# Side-chain replacements in a minibinder against a GCN5-related N-acetyltransferase

The target was a GCN5-related N-acetyltransferase from Gloeocapsa sp. PCC 7428, possibly one domain of it: MRSQPCMETRRLHENDLELLASAIWLLIPEEDRSDNIASDAYLKQALTDKNCYFILSEIDSTLIGYLSAFRFPAVETTSFQVYLCDIVVDKNFRRKGIGTRMIEELKRCA

The starting design was an 86-residue minibinder: MRNPNLKFVGIEVLSSSDKAISVAEEIVEFIEENGVEAEMYPGDGSVVIDMKVSDSDSKLYKILGEIIDEFSDADLKFRLRLEFEE

Predicted structure:
Amino acid sequence: MRSQPCMETRRLHENDLELLASAIWLLIPEEDRSDNIASDAYLKQALTDKNCYFILSEIDSTLIGYLSAFRFPAVETTSFQVYLCDIVVDKNFRRKGIGTRMIEELKRCA
Amino acid sequence: MRNPNLKFVGIEVLSSSDKAISVAEEIVEFIEENGVEAEMYPGDGSVVIDMKVSDSDSKLYKILGEIIDEFSDADLKFRLRLEFEE
């Protein structure tokens, strides 16, 4: 019997505060983060907002991908938009379907 | 038997440098190699790519995932905009 590396992709929720903070710290380049490190209270508020989506990918509990997305209503045409920001895939794990898994998880949630 | 109505897909490369333009051109070529029409134009400090919506939104999601997998470089950031009709 062989064991495959376990890749998991999921939306983060209010109980995932430390995981979200870790993803920002580890996956977003140092020069792109940290002008103001978000407080725990701010991150928790964002995680409880139903229109905020934070999606994370792990392989064997190692953080390898992250995206944030935001849903906005548009009133001119009974429609909505989803903006995907902070899209990161670990450079050593590119071309392994991580972006696809994160997009599919967002599609399932939104 | 209609799926949710995805009516617009936009990709914005958050830079207007020569590198950002070149990467955006590569993204357009990738989209067009997959049989989807794309149009590239300048944004505000960015390069914008619009993808023509087709009847099969699963193809568009696949292309978007592959773009993230291939072009997600730490030196360039981009945003995706998906617009749905309710």

The site combined a strand with a neighbouring helix. The binder's fourth strand paired with the target's backbone at Phe80, Val82 and Leu84, while its second helix lay against target Gly99, Ile103 and Lys107. Target Arg71 and Arg95 offered charges at either end.

All structures and effects on binding were computed with a model, and none was measured. Residues below belong to the binder unless assigned to the target.

## Tyr61→Phe/Asp73→Gln/Leu82→Phe/Glu86→Ala

Predicted affinity fell sharply for this mutant, and no reliable complex emerged. Tyr61 had rested on target Ile103 and Lys107, Leu82 on target Leu84, and Glu86 had formed a salt bridge with target Arg71. Asp73 only grazed the target. Without a dependable structure, no single replacement could be blamed.

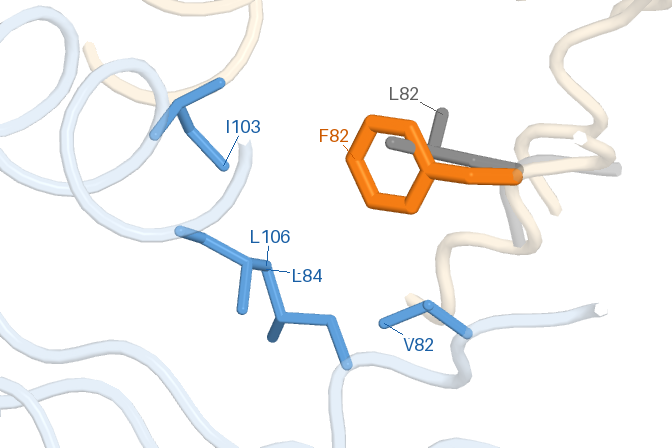
Leu82→Phe near target Val82, Leu84, Ile103 and Leu106, with the old side chain gray, the new one orange and target residues blue. Each close-up shows one of several predicted models, with close polar atoms joined by dashes; the text goes by what most predictions agree on, which may be fewer bonds.

## Asp69→Gln/Leu80→Asn/Leu82→Thr/Glu83→Asn

These replacements were expected to hurt badly, leaving the binder's placement uncertain. Asp69 had hydrogen-bonded to the backbone of target Ile98 and Gly99, where a carboxylate suits the exposed amide groups at a helix's start. Leu80 and Leu82 had covered target Leu84. Losing that charge while making both leucines polar plausibly weakened the helix and strand contacts together.

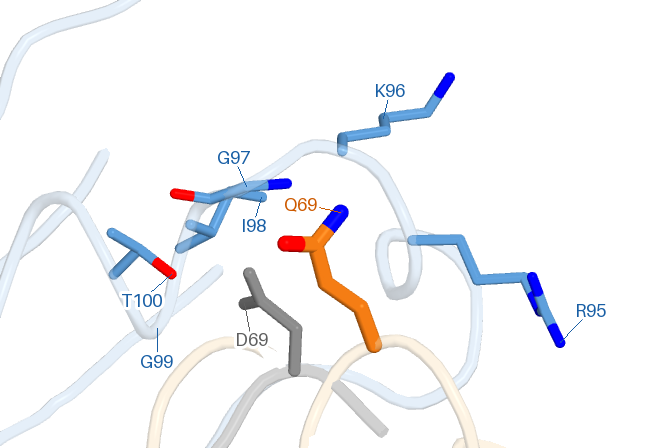
Asp69→Gln beside target residues Arg95 through Thr100.

## Tyr61→Leu

Predicted affinity was essentially unchanged, and the starting design was kept. Leucine lay against target Ile103 and Lys107 just as tyrosine had, suggesting that nonpolar bulk mattered more here than a ring or hydroxyl.

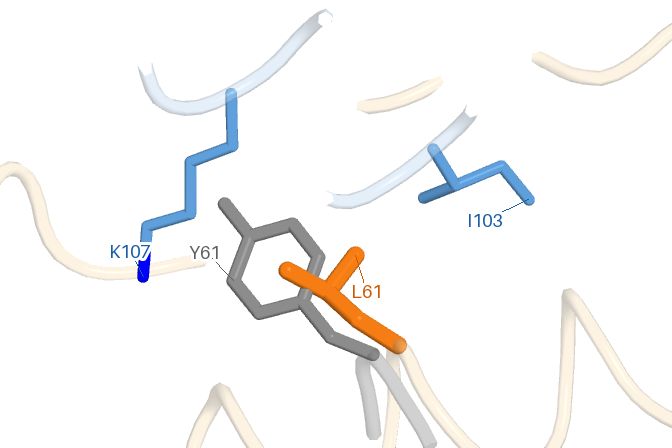
Tyr61→Leu with target Ile103 and Lys107.

## Lys77→Phe/Leu80→Val/Leu82→Phe/Glu86→Tyr

A large decrease in predicted affinity followed, with no trustworthy binding arrangement. Lys77 had lacked a steady partner, but Leu80 had reached target Leu84 and Ile87. Shortening it while enlarging residue 82 may have spoiled the fit, although the carboxylate that paired with target Arg71 was also gone.

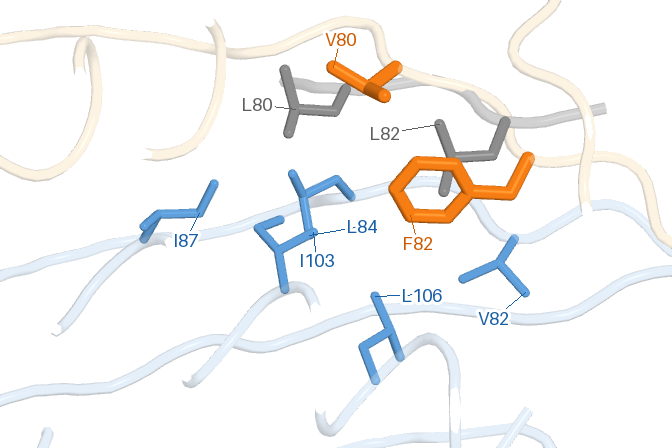
Leu82→Phe and Leu80→Val among target Val82, Leu84, Ile87, Ile103 and Leu106.

## Lys7→Tyr/Asp73→Glu/Glu85→Gln/Glu86→Met

This combination was expected to hurt. Glu73 gained a salt bridge with target Arg95, Gln85 hydrogen-bonded to the backbone of target Thr78, and Tyr7 brushed target Ser79. Met86 stayed on target Phe80 but lost the links to target Arg71 and Thr78. Elsewhere, Tyr61 gained contacts while Asp69 lost its hydrogen bonds to target Ile98 and Gly99. The losses may have outweighed the gains.

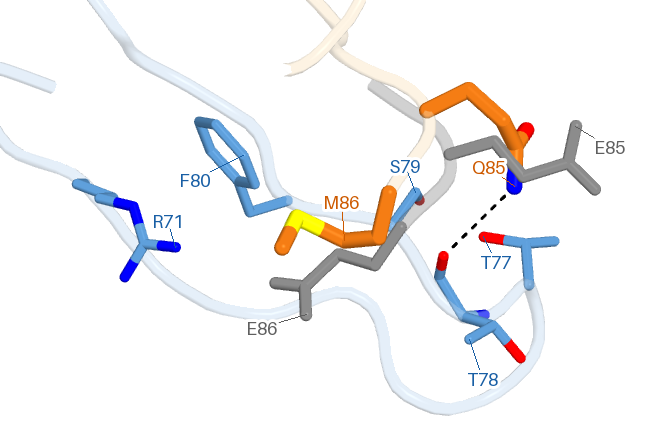
Glu86→Met and Glu85→Gln near target Arg71, Thr78, Ser79 and Phe80.

## Tyr61→Phe/Leu80→Met

Predicted affinity rose, making this mutant the best design so far. Phe61 still touched target Ile103 and Lys107, and Met80 kept both the backbone pairing with target Leu84 and the packing on target Leu84 and Ile87. Flexible methionine may have fitted this nonpolar surface better, but the unchanged partners neither explained the gain nor showed which replacement supplied it.

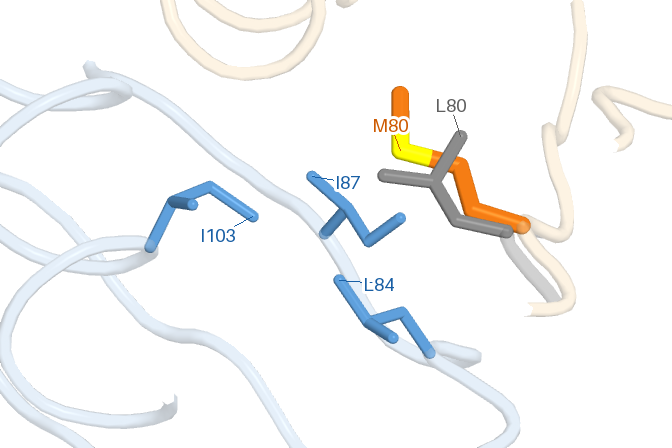
Leu80→Met against target Leu84, Ile87 and Ile103.

## Glu70→Gly

The replacement left predicted affinity about where it was and was not retained. Glycine gave up the salt bridge with target Arg95 and made only glancing contact. That pair apparently contributed little, as is common when charges can be satisfied by water instead.

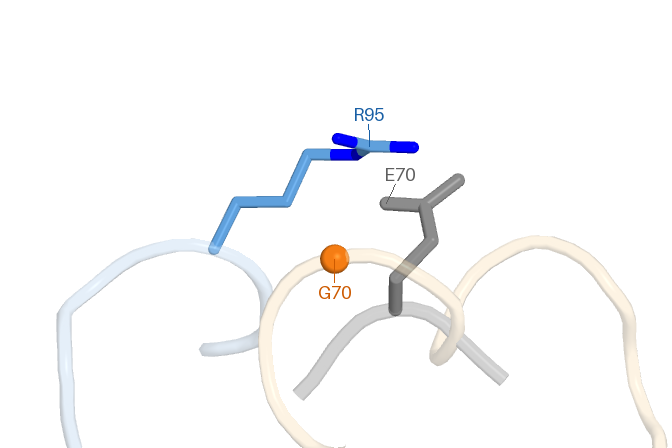
Glu70→Gly beside target Arg95.

## Phe61→Trp/Gly65→Met/Ile68→Pro/Phe84→Glu

Predicted affinity dropped steeply, and the model found no convincing complex. Ile68 had packed on target Ile87, Gly99 and Ile103, and Phe84 on target Phe80 and Val82. Proline could have disrupted the binder's helix, while glutamate put charge at a nonpolar patch. The larger residues at 61 and 65 might also have crowded the target's helix.

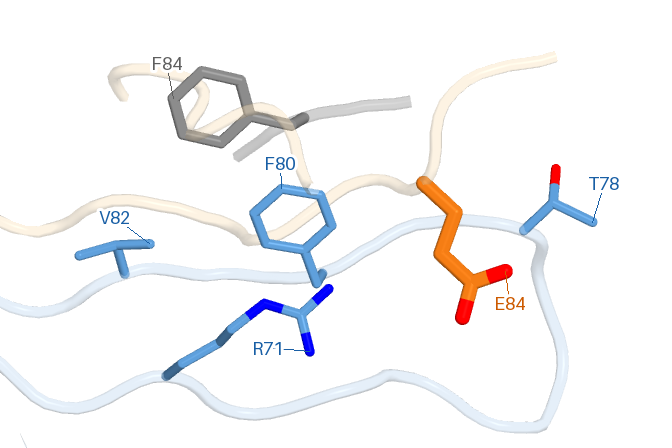
Phe84→Glu near target Arg71, Thr78, Phe80 and Val82, with the mutant superposed on the earlier design's pose.

## Glu86→Ala

This single replacement was expected to help and was carried forward. Alanine lost the salt bridge with target Arg71 but kept the backbone hydrogen bond to target Thr78 and the packing on target Thr78 and Phe80. Arg79 gained a hydrogen bond to target Tyr83 and Glu83 settled against target Ser79, though Phe84 stopped packing on target Phe80. A small terminal side chain may have let the strand seat better.

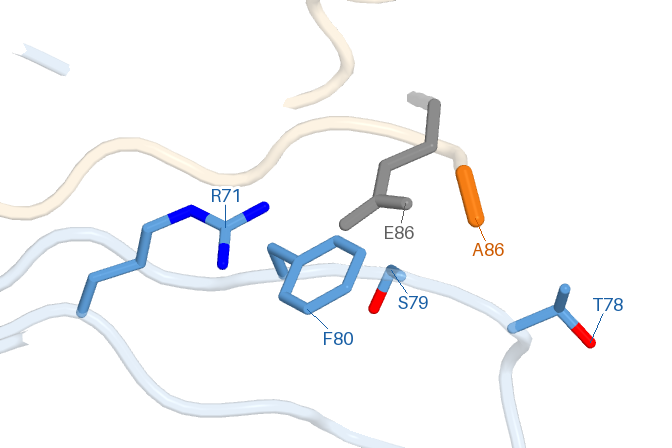
Glu86→Ala with target Arg71, Thr78, Ser79 and Phe80.

## Lys62→Leu/Asp73→Gln/Ala74→Asp

Predicted affinity increased again, and all three replacements joined the best design so far. Asp74 formed a salt bridge with target Arg94, which alanine had only skimmed. Leu62 and Gln73 lightly touched target Thr100 and Arg94, respectively. Hydrogen bonds from Ser72 and Arg79 were lost. The new charge pair was a plausible source of the gain, but it was not tested alone.

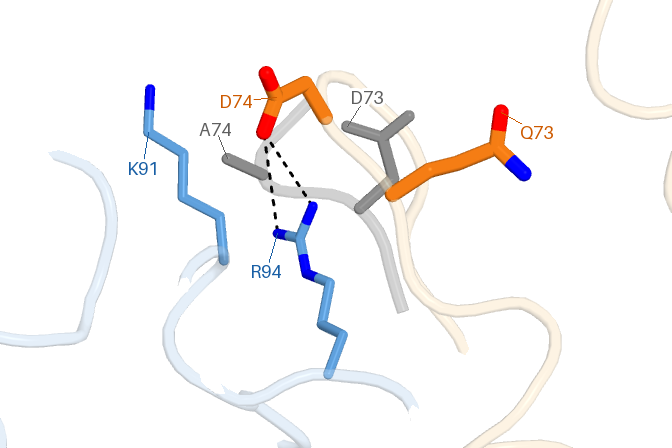
Ala74→Asp and Asp73→Gln near target Lys91 and Arg94.

## Phe61→Tyr/Gly65→Tyr/Phe84→Ser

This mutant was expected to hurt severely, and its position on the target was unresolved. Tyr61 had been tolerated in the starting design, which pointed toward the other changes. Gly65 sat close to target Gly99, Thr100 and Ile103, probably leaving little room for a ring, and serine could hardly match Phe84 in covering target Val82.

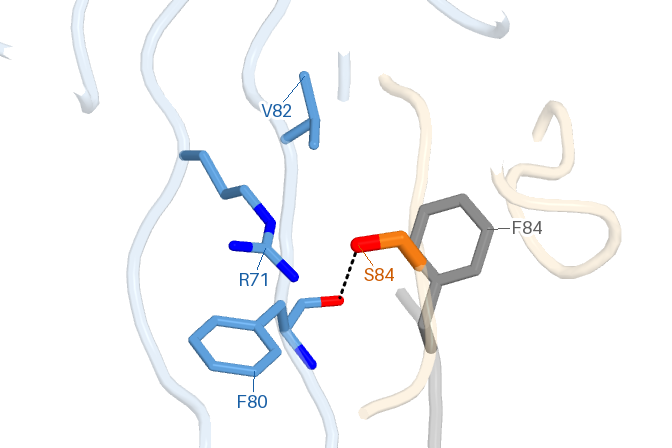
Phe84→Ser near target Arg71, Phe80 and Val82.

## Pro4→Asn/Gly45→Asp/Arg79→Gln/Leu82→Phe

With these replacements predicted affinity rose, and the mutant became the best design so far. Gln79 kept arginine's packing on target Tyr83 and Cys85 and added hydrogen bonds to the former's side chain and the latter's backbone. Phe82 kept the strand pairing and now packed on target Val82. Asn4 and Asp45 had no steady target contact.

Elsewhere, Met80 moved from target Ile87 to Ile103, Asp57 paired with target Lys107, and Lys77 exchanged target Asp32 for Asp86. Credit could not be divided. Notably, this design contained every replacement from the first mutant, so their effect evidently depended on the surrounding sequence.

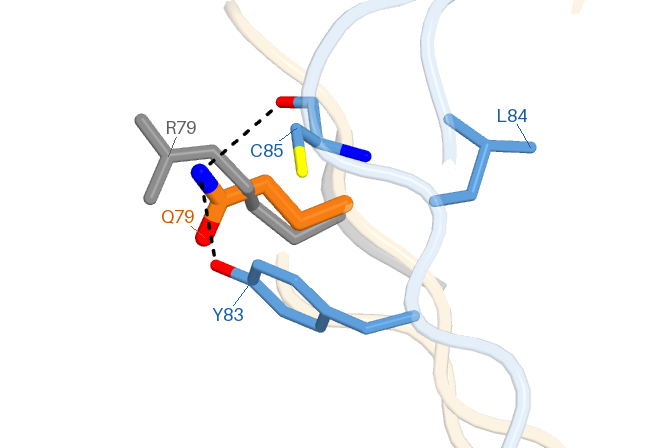
Arg79→Gln alongside target Tyr83, Leu84 and Cys85.

## Met1→Leu/Phe61→Leu/Arg81→Leu/Glu83→Ala

Here predicted affinity decreased. Met1 had nestled among target Val82, Leu106, Lys107 and Ala110, whereas leucine only brushed target Lys107. Leu61 lost target Ile103, and Ala83 could not make glutamate's hydrogen bonds to target Thr77 and Ser79. Leu81 preserved the packing on target Tyr83. Several small losses probably added up.

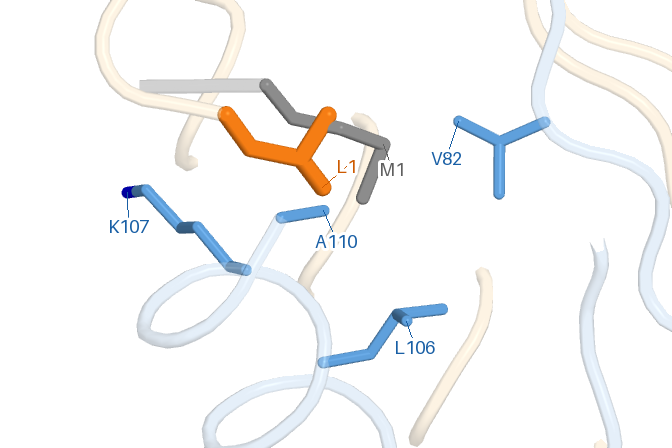
Met1→Leu near target Val82, Leu106, Lys107 and Ala110.

## Gly65→Glu/Glu66→Phe/Met80→Leu/Phe82→Leu

Predicted affinity fell a long way, and no credible complex remained. Met80 and Phe82 had packed on target Leu84, Ile103 and Val82, but leucines at both positions had supported the starting interface. That cast suspicion on the helix, where Glu65 and Phe66 added bulk near target Thr100, though neither was tested alone.

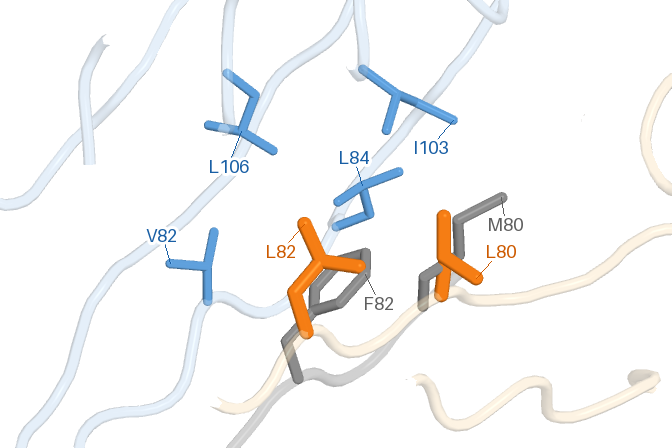
Met80→Leu and Phe82→Leu among target Val82, Leu84, Ile103 and Leu106.

## Met80→Tyr/Phe82→Met/Glu83→Leu

The combination was expected to hurt greatly, and the binder shifted. Met82 took over the backbone bond to target Leu84 that residue 80 had made, suggesting that the strand had slipped by two residues. Tyr80 touched target Ile87, Leu83 traded hydrogen bonds for packing on target Phe72, Gln81 and Tyr83, and Met1 lost its packing on target Val82, Leu106 and Lys107. The new nonpolar contacts apparently could not replace the original alignment.

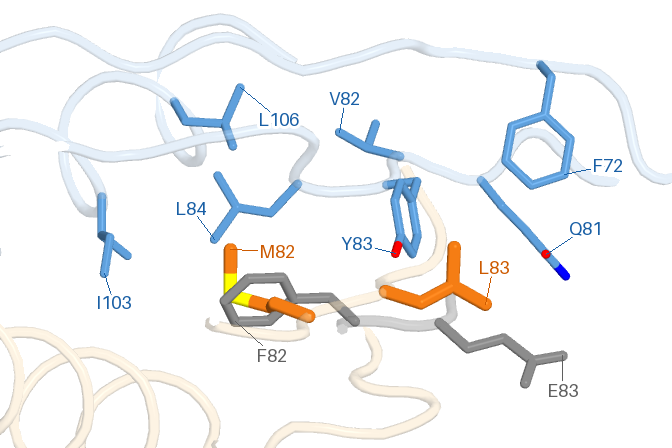
Phe82→Met and Glu83→Leu near target Phe72, Gln81, Tyr83, Leu84 and Ile103, with the earlier binder superposed on the mutant's pose.

## Lys7→Leu/Ser58→Asp

Predicted affinity held roughly steady, so neither replacement was kept. Asp58 turned serine's hydrogen bond with target Lys107 into a salt bridge, but Asp57 lost its own bridge to that lysine. The partner seemed simply to have been exchanged. Leu7, like lysine before it, only skirted the target.

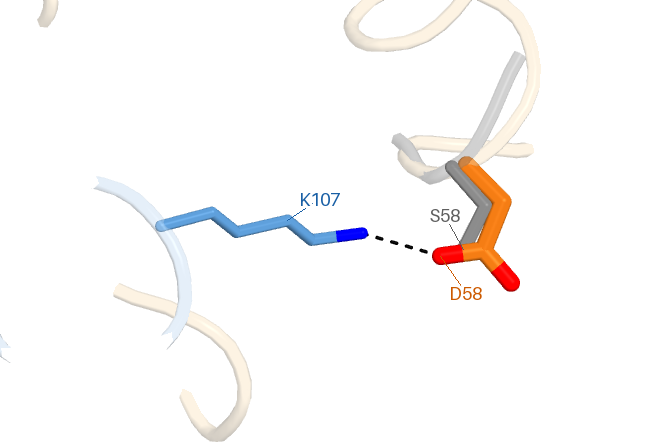
Ser58→Asp beside target Lys107.

## Asp74→Pro/Phe78→Asp/Phe84→Trp/Ala86→Pro

These changes brought a large fall in predicted affinity and no dependable complex. Pro74 removed the carboxylate that had paired with target Lys91 and Arg94, and Asp78 placed a charge near target Asp86. Proline at 86 lacked an amide hydrogen and may have disturbed the pairing with target Thr78, while Trp84 added bulk nearby. Any of these could have contributed.

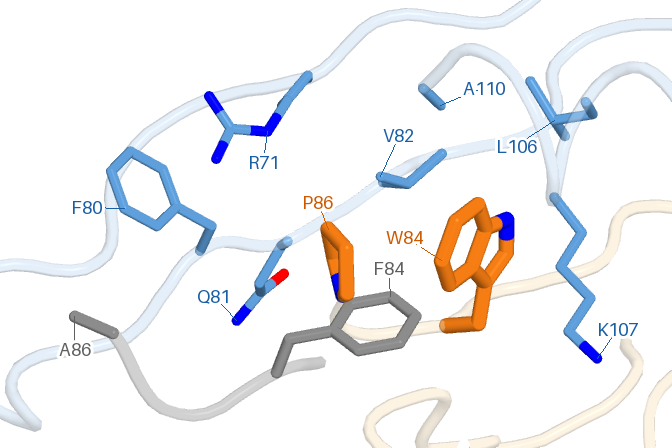
Phe84→Trp and Ala86→Pro near target Arg71, Phe80, Val82 and Leu106, with the mutant superposed on the earlier design's pose.

## Asp75→Lys

This charge reversal was expected to hurt and was not retained. Asp75 had sat near the like charge of target Glu31, yet lysine found no steady partner. Asp74 lost its salt bridge with target Lys91, Asp57 lost its bridge with target Lys107, and the nonpolar packing rearranged. Added positive charge may have disturbed a loop facing basic target residues, an inference the contacts only partly supported.

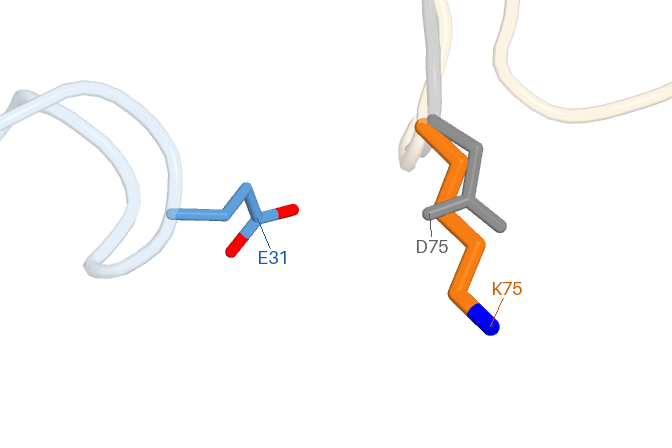
Asp75→Lys near target Glu31.

## The final design

The best design overall was the one completed by Pro4→Asn/Gly45→Asp/Arg79→Gln/Leu82→Phe: MRNNNLKFVGIEVLSSSDKAISVAEEIVEFIEENGVEAEMYPGDDSVVIDMKVSDSDSKLFLILGEIIDEFSQDDLKFQMRFEFEA

It also carried Tyr61→Phe/Lys62→Leu/Asp73→Gln/Ala74→Asp/Leu80→Met/Glu86→Ala. Its predicted affinity was far higher than the starting design's, and its interface was modelled with confidence.

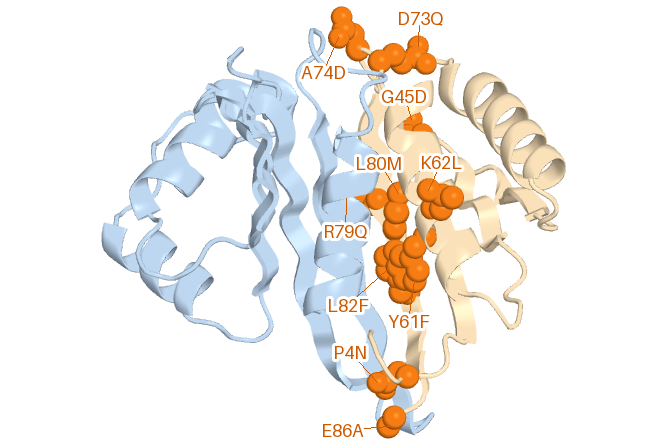
The final complex, with the target pale blue, the binder pale orange and side chains that differ from the start as orange spheres.

## What this target wants from a binder

The predictions favored a strand whose residues 80, 82, 84 and 86 paired with target Leu84, Val82, Phe80 and Thr78, respectively. Those positions were best served by nonpolar side chains: methionine at 80, phenylalanine at 82 and 84, and small alanine at 86. Between them, polar Gln79 and Glu83 supplied hydrogen bonds. Of the retained replacements, only Ala86 was tested alone.

Against the target's helix, the favored design used Met1, a nonpolar residue at 61, glycine at 65 and Ile68 for close packing, with Asp69 at the backbone of target Ile98 and Gly99. An acidic loop containing Asp74 and Asp75 suited the region near target Lys91 and Arg94, whereas the salt bridges to target Arg71 and Arg95 were dispensable.

The predictions argued against lysine at 75 and against combinations that enlarged Gly65, replaced Phe84, made residues 80 and 82 polar, introduced proline at the interface or shifted the strand's alignment.